Client: Which surface of the target does this binder cover?

Consultant: It lies across a broad patch of loops, with some strand and helix, on the bacterial protein CheD, a probable chemoreceptor glutamine deamidase. The binder meets it with its second and third helices and the loop between them.

Client: The target sequence is: MGPKQSNSNAISLMTAVNCSEMKISTNPVETLVAFSIGSGMGVTAHDPVCGVGGILNFMLPDSSSANGVNPERVPFMFADTGIPAFLEALYAQDAQPGRLKVVIAGGAHILDQANAYNIGLKNIEALKARFNAYNLRIHHENTGGSNSRTLSLEIGSGCSSIKIFGEREEKV

The starting minibinder, 68 residues long, is: MESDVEYVARELAYFQKKVKARGTEDPEVAFLVSEWNFLLRVPLPPEIFRVFVREFMEKLKELRARLE

Folding the sequences together gives this model.
Amino acid sequence: MGPKQSNSNAISLMTAVNCSEMKISTNPVETLVAFSIGSGMGVTAHDPVCGVGGILNFMLPDSSSANGVNPERVPFMFADTGIPAFLEALYAQDAQPGRLKVVIAGGAHILDQANAYNIGLKNIEALKARFNAYNLRIHHENTGGSNSRTLSLEIGSGCSSIKIFGEREEKV
Amino acid sequence: MESDVEYVARELAYFQKKVKARGTEDPEVAFLVSEWNFLLRVPLPPEIFRVFVREFMEKLKELRARLE
């Protein structure tokens, strides 16, 4: 085996996870980032035994929320199609349900009068209902309220971080 | 009067110019451009679209504070 990257001067790689995307990685120098999550949801998941992690960045609670959008073409836009597909992608990389560390962020209600449906609350409920049905634990959450969040996952350490503008980063 | 969509487009163009003038990459600016193009392509119901546009405007305010 060649020399490992050391803890000093290590090259890091930042990879964005856009709205309605998910990304999986086993690269220990990679950090996945979901920027500025409002009423949508960011989900990190990491298996420390096999070193796989990922972020899902979904927008809406179920595929019926957006008539005219084909959920088969954008499965990660919705909790109902995106969460099972995200988990299956992790399991395809040998992640195990009982080992997953899961962190969630988002579900904000940023503008009171503009969001009569409270998309944020519905996303939180949809995510929790799915995780409950799968018997999966959520390790940490930073949800609701009125602030956007940037959620990241360092693949090598399994550390998630949550950043609200003007506040210190929360590391989990 | 400038619509919310026109406002977002103008602000993104400003930030892309600012980042280019600095000669650096800014992954948040690149992300926001990509997210905006996605929002314009997806046929969201109008009420839902308006929510995400207004959220996007808040993201732009935060970005302006960081880049100024």
């Amino acid at each position: 085996m060649g020399p490992k990257q050391s803890n000093s001067n290590a090259i890091s790689l930042m990879t964005a996870v856009n709205c309605s995307e998910m990304k999986i990685s086993t690269n220990p120098v990679e950090t996945l980032v979901a920027f500025s999550i409002g009423s949508g949801m960011g989900v990190t998941a990491h298996d420390p035994v096999c070193g796989v992690g990922g972020i899902l960045n979904f927008m809406l609670p179920d595929s019926s929320s957006a008539n005219g959008v084909n959920p088969e073409r954008v499965p990660f836009m919705f909790a109902d199609t995106g969460i099972p597909a995200f988990l299956e992608a992790l399991y395809a990389q040998d992640a195990q349900p009982g080992r997953l560390k899961v962190v969630i962020a988002g579900g904000a209600h940023i503008l009171d009068q503009a969001n009569a449906y409270n998309i944020g609350l519905k996303n939180i409920e949809a995510l929790k209902a799915r995780f409950n049905a799968y018997n999966l634990r959520i390790h940490h959450e930073n949800t609701g309220g009125s602030n956007s969040r940037t959620l990241s996952l360092e693949i090598g350490s399994g550390c998630s971080s949550i950043k609200i503008f003007g506040e210190r980063e929360e590391k989990v | 009067m400038e619509s919310d969509v026109e406002y977002v487009a103008r602000e993104l163009a400003y930030f892309q110019k600012k980042v280019k003038a600095r000669g650096t990459e800014d992954p948040e600016v690149a992300f926001l451009v990509s997210e905006w193009n996605f929002l314009l392509r997806v046929p969201l119901p109008p009420e839902i679209f308006r929510v995400f546009v207004r959220e996007f405007m808040e993201k732009l305010k935060e970005l302006r504070a960081r880049l100024e």

How are its mutants judged?

Consultant: Both the structures and the changes in binding are computed, with nothing measured in a lab. Each mutant is compared with its parent, the best design up to that point.

Client: Can the S34L, E55V, A65L mutant be expected to out-bind the starting design?

Consultant: No, it is predicted to fall far short. The binder's E55, in the third helix, hydrogen-bonds to the backbone and side chain of target S39 and rests against G38 and I110. Valine's side chain cannot make those bonds and keeps only G38. In the second helix, L34 gives up serine's hydrogen bond to target N18, while in the third, L65 meets target F165 as alanine does. The lost polar bonds are a plausible cause.

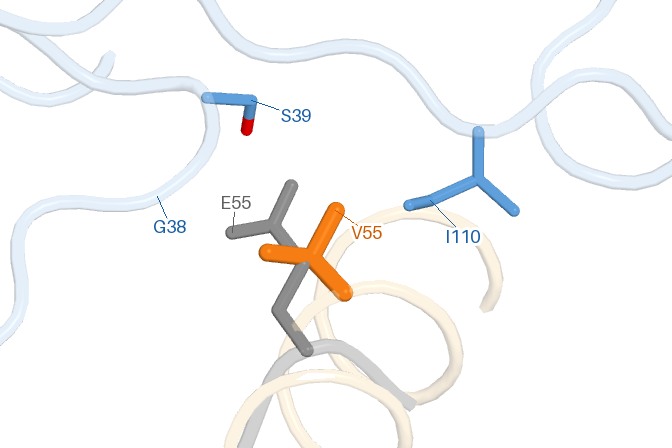
E55V is shown with the old side chain gray, the new one orange, and target G38, S39 and I110 blue. Only one of the repeated predictions is pictured each time, with dashes for its possible hydrogen bonds; the description keeps to bonds found in a majority of the models.

Client: Is I48A deleterious to predicted binding?

Consultant: Yes, it is modelled as deleterious. The binder's I48, early in the third helix, nestles against target L60 and I119, whereas alanine only grazes them and Y117. This hydrophobic patch seems to need more than a methyl group to cover it.

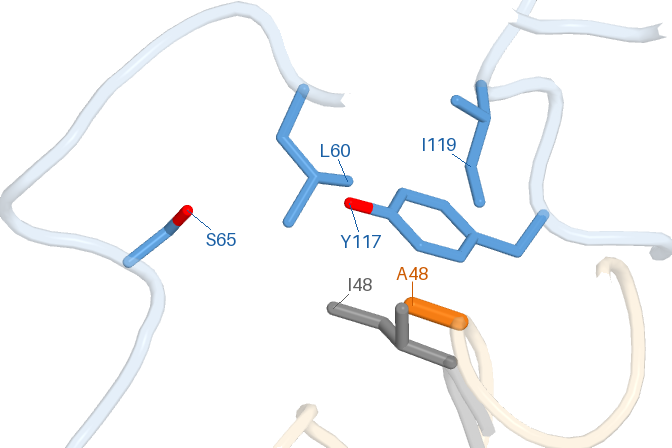
I48A is shown with target L60, Y117 and I119.

Client: Could you say whether the predictions make E35I a favourable change?

Consultant: They make it unfavourable. This second-helix position touches target C19 as either glutamate or isoleucine, and binder F38 even gains contact with that cysteine. The contacts do not explain the decline.

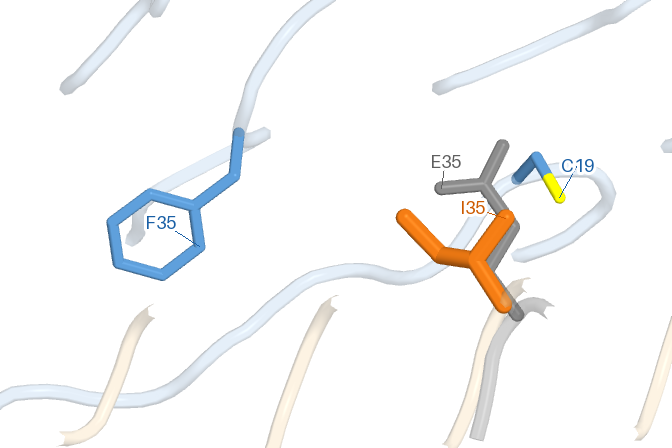
E35I is shown with target C19 and F35.

Client: Could F38I, L44R and E62H cost the binder some of its modelled grip?

Consultant: Yes, the predicted grip loosens greatly. The binder's F38, in the second helix, lies against target S20 and M59, but isoleucine meets N18 instead. In the loop, arginine abandons leucine's hydrophobic contact with target M77. In the third helix, H62 stays on target F165 but lacks glutamate's hydrogen bond to S148. Any of these losses could contribute.

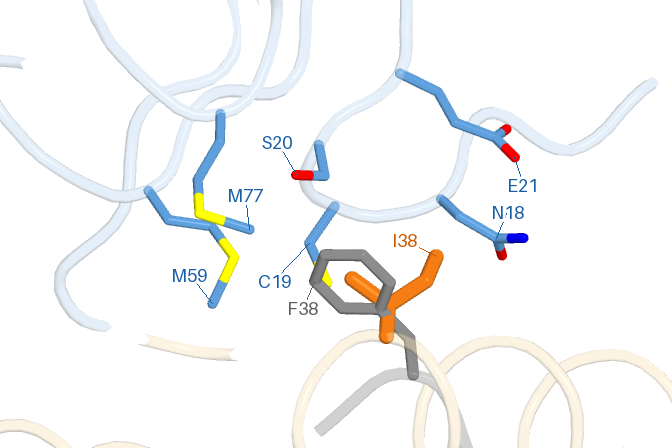
F38I is shown with target N18, S20 and M59.

Client: Is the P27I, S34T, K61A mutant predicted to bind worse than the parent?

Consultant: No, it is predicted to bind better, and it becomes the parent. Early in the second helix, I27 keeps proline's contacts with target M14 and F35 and adds A16. T34 leans on target N18 in place of serine's hydrogen bond, and binder position 61, in the third helix, has no lasting contact either way. Wider hydrophobic coverage by I27 may help, but no substitution can be credited separately.

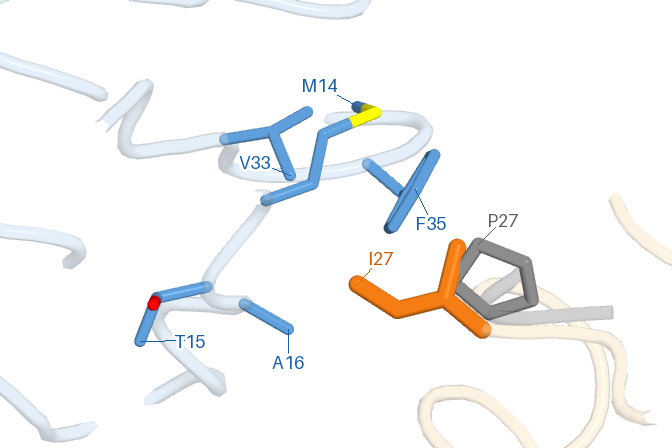
P27I is shown with target M14, A16 and F35.

Client: Are E35R, F38Q and P43K together harmful or helpful?

Consultant: Very harmful, by prediction. In the parent, E35 touches target C19, F38 covers target C19, S20 and M59, and the loop's P43 meets target V69. The mutant cannot be placed reliably, so its contacts are unknown. Putting polar side chains in place of two nonpolar rings may suit this surface poorly.

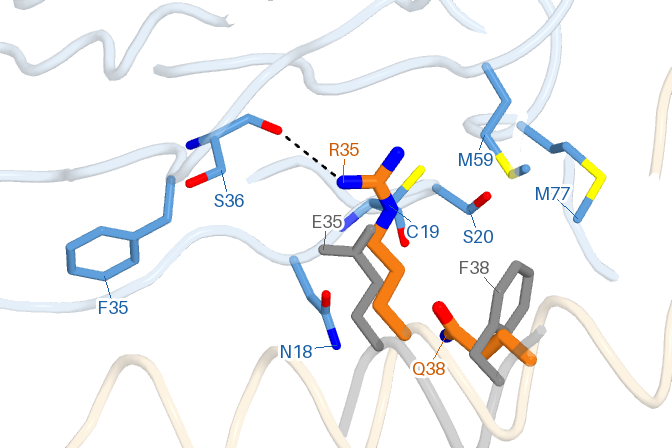
F38Q and E35R are shown with target C19, S20 and M59.

Client: Can the F31H, I48V, E55K mutant out-bind the parent in the predictions?

Consultant: No, its computed binding falls far short. In the second helix, H31 keeps phenylalanine's contacts with target N18 and F35 and adds a hydrogen bond to N18, but leaves A16. The shorter V48 retains target I119 while losing L60 and Y117. K55 reverses the charge and bonds to the backbone of target S36 instead of S39. The new bonds apparently do not repay the losses.

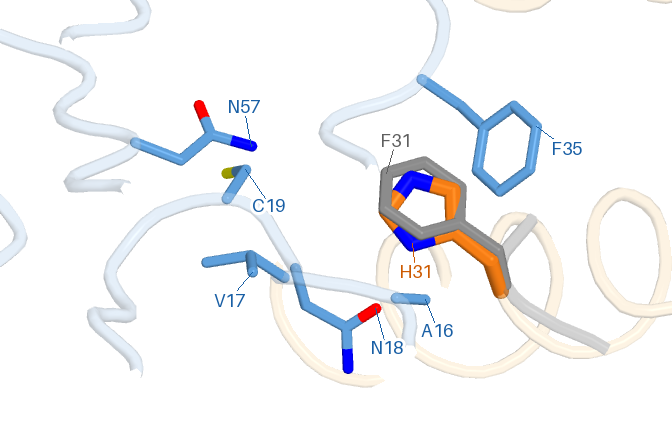
F31H is shown with target A16, N18 and F35.

Client: Is the combination of I27T, P45L and E55L expected to be deleterious?

Consultant: Yes, it is predicted to be deleterious, and the binder sits differently on the target. Position 27 leaves target M14, A16 and F35 for F165, and loop position 45 moves from target A66 to N67. L55, unable to bond to target S39, merely brushes I110. With the whole arrangement altered, individual effects are hard to separate.

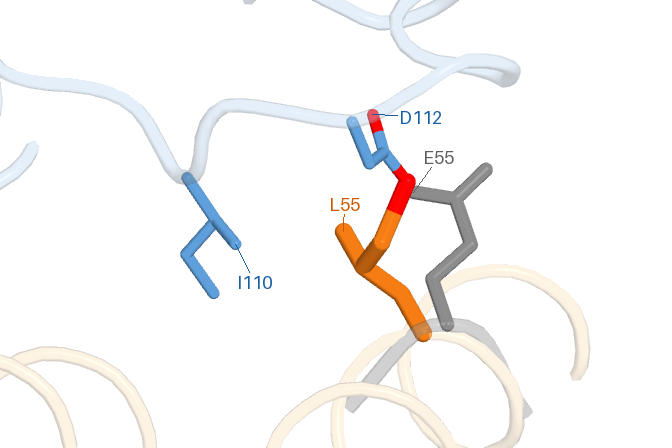
E55L is shown with target I110 and D112, with the old binder laid onto the new pose.

Client: Would you say F38L, F52W and E62D make a favourable set?

Consultant: No, the prediction is strongly unfavourable. L38 keeps target C19 but trades S20 and M59 for M77. The binder's F52, in the third helix, fits against target M59, L60 and I119; the bulkier tryptophan keeps M59 but otherwise meets C19 and G40. D62, a carbon shorter than glutamate, loses the bond to target S148 and scarcely reaches F165. Each substitution preserves the general chemistry, which suggests that length and shape matter too.

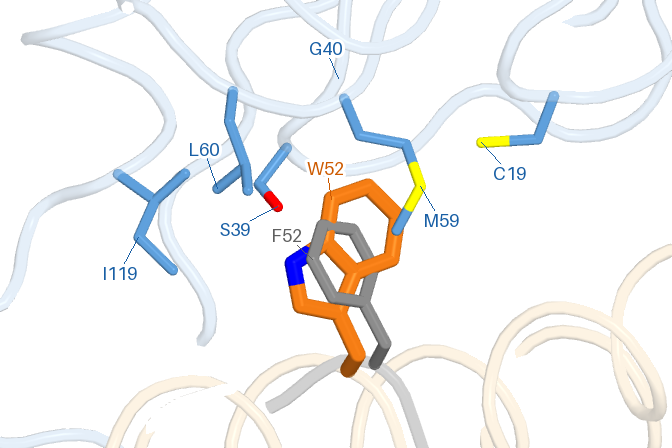
F52W is shown with target C19, G40, M59, L60 and I119.

Client: Could E35N cost the binder some of its expected grip?

Consultant: No, the predicted grip tightens, and E35N joins the parent. Where glutamate simply touches target C19, asparagine also hydrogen-bonds to that residue's backbone and to target N18. Its amide can both donate and accept hydrogen bonds. Since isoleucine also removes the charge yet fares worse, the gain probably comes from this polar fit.

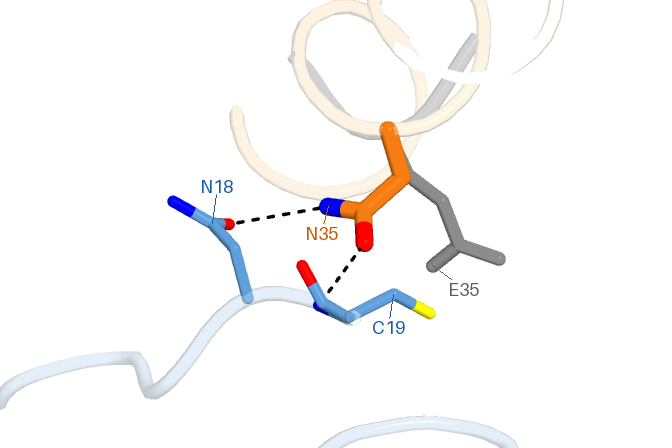
E35N is shown with target N18 and C19.

Client: Is the F31T, E55K, E58R mutant modelled as worse than this new parent?

Consultant: Yes, far worse in predicted binding. The parent's F31 lies on target N18 and F35, its E55 bonds to target S39, and its E58, in the third helix, touches target I110. None of the replacements holds a stable contact. The binder shifts, and its N35 and K59 lose their bonds to target N18 and S36, respectively. Two neighbouring charge reversals may be part of the trouble.

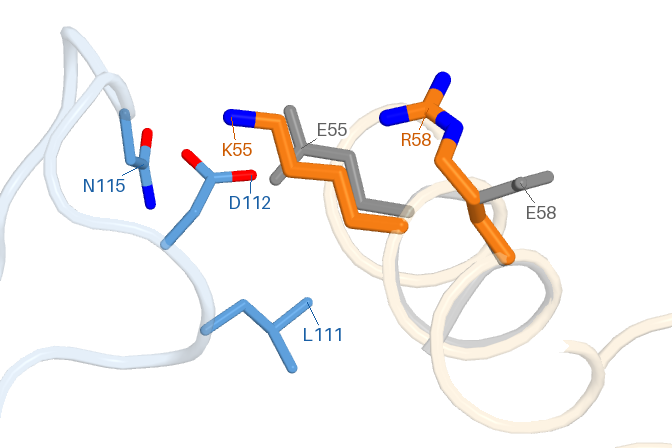
E55K and E58R are shown with target L111, D112 and N115, with the old binder laid onto the new pose.

Client: Is the set F38R, L44V, P45N harmful or helpful?

Consultant: Severely harmful, the predictions suggest. R38 leaves target S20 for N18 and forms a salt bridge with target E21. In the loop, V44 only skims target M77, on which leucine rests, and N45 exchanges proline's contact with target A66 for a faint one with N67. The salt bridge seems unable to make up for the looser packing.

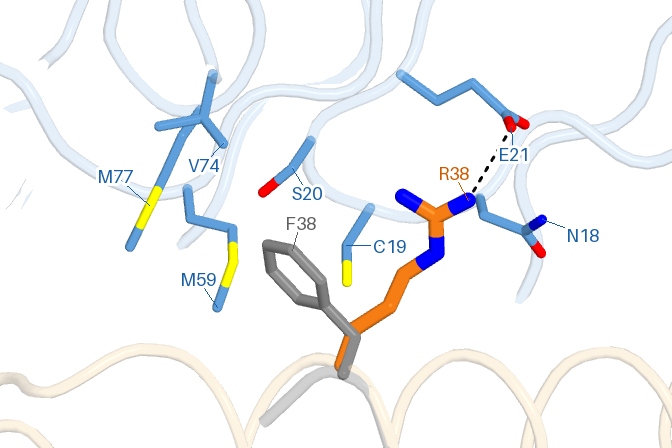
F38R is shown with target N18, S20 and E21.

Client: Can the P43G mutant be expected to out-bind the parent?

Consultant: No, it is a predicted tie, so the parent stays. Proline in the binder's loop sits against target G68 and V69, while glycine makes only glancing contact with N67 and V69. That proline's packing appears to contribute little.

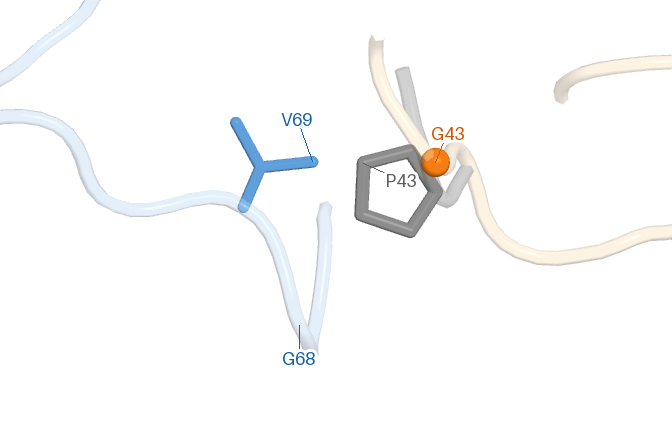
P43G is shown with target G68 and V69.

Client: Are F38L, P43R and E55Y deleterious to computed binding?

Consultant: Yes, they are predicted to be highly deleterious. No dependable arrangement of the complex emerges, so only the parent's contacts are available: F38 with target S20, P43 with target G68 and V69, and E55 with the target loop around S39. A bulky tyrosine is probably a poor substitute for a carboxylate there, though the other substitutions may share the blame.

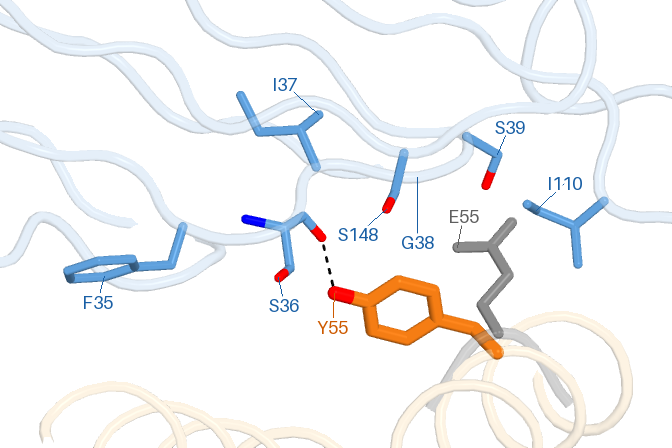
E55Y is shown with target G38, S39 and I110.

Client: Could you say whether F52W, R54Q and E55M are favourable?

Consultant: They are predicted to be very unfavourable, and again the binder's placement is uncertain. All three lie in the third helix, where the parent's F52 meets target M59, L60 and I119, and its R54 touches target L111. Methionine lacks the oxygens that E55 offers target S39, and tryptophan may crowd the hydrophobic patch, but both explanations are inferences.

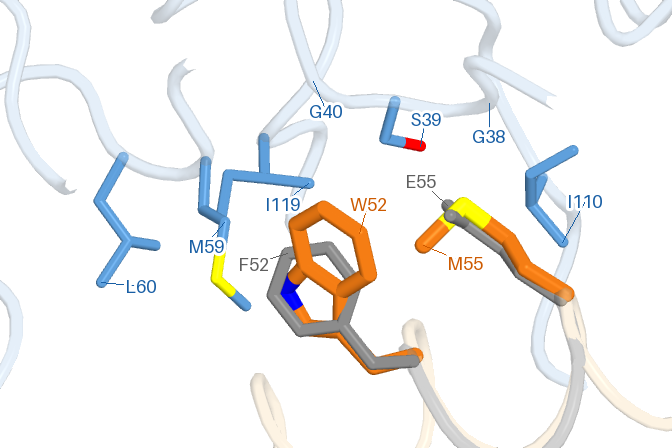
E55M and F52W are shown with target S39, M59, L60 and I119.

Client: Could E28M, F31S and E58Q cost the binder some of its modelled grip?

Consultant: No, the grip is predicted to tighten, and all three carry forward. In the second helix, M28 rests on target F35 as glutamate does, but offers the ring a nonpolar partner. S31 keeps contact with target F35 and hydrogen-bonds to N18, while Q58 only brushes target I110 and S146 to S148. Elsewhere, binder E62 gains a bond to target S36, F38 reaches target M77, and N35 loses its bond to target N18. The gain belongs to the set as a whole.

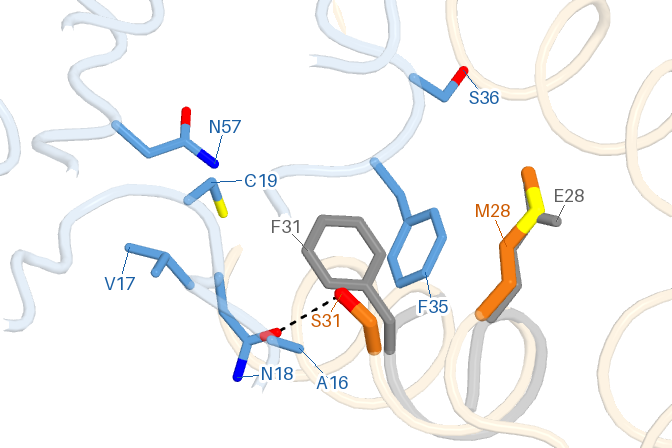
F31S and E28M are shown with target N18, F35 and S36.

Client: Is the N35Y, E55D, K59L mutant expected to bind worse than that parent?

Consultant: Yes, its predicted binding is worse. Y35 touches target C19 without asparagine's backbone bond. D55 preserves both bonds to target S39 but no longer reaches I110. In the third helix, L59 stays against target S36 yet cannot bond to its backbone as lysine does. The missing backbone bonds may matter as much as the shorter acid.

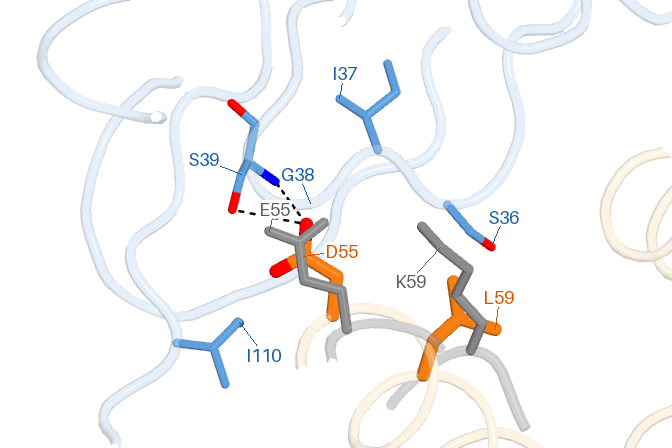
E55D and K59L are shown with target S36, S39 and I110.

Client: Which design is best overall?

Consultant: The one carrying P27I, E28M, F31S, S34T, E35N, E58Q and K61A. It is predicted to bind far better than the start, with a confidently modelled interface.

Its sequence is: MESDVEYVARELAYFQKKVKARGTEDIMVASLVTNWNFLLRVPLPPEIFRVFVREFMQKLAELRARLE

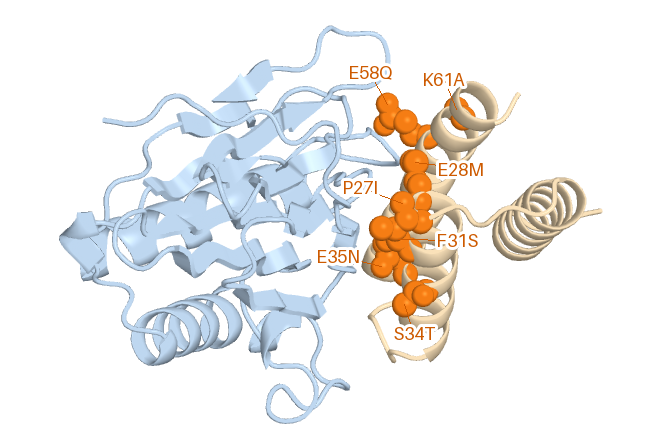
The final complex is shown with the target pale blue, the binder pale orange, and side chains that differ from the start as orange spheres.

Client: What does this target want from a binder?

Consultant: In the binder's second helix, the predictions favour nonpolar side chains at 27 and 28 around target F35, and compact polar ones at 31, 34 and 35 beside target N18 and C19. Only asparagine at 35 shows its benefit alone; the others arrive in groups.

They also favour hydrophobic cover for target M59, L60, M77 and I119, supplied by binder F38, L44, I48 and F52, with the most direct evidence for I48. Further along the third helix, they favour hydrogen bonds from binder E55 to target S39, K59 to target S36, and E62 to target S36 and S148.

The predictions discourage shrinking binder I48 or putting isoleucine at 35, whereas position 43 tolerates glycine. Every mutant replacing binder F38, F52 or E55 also fares worse, though always alongside other substitutions, so the cautious choice is to keep both rings and that glutamate.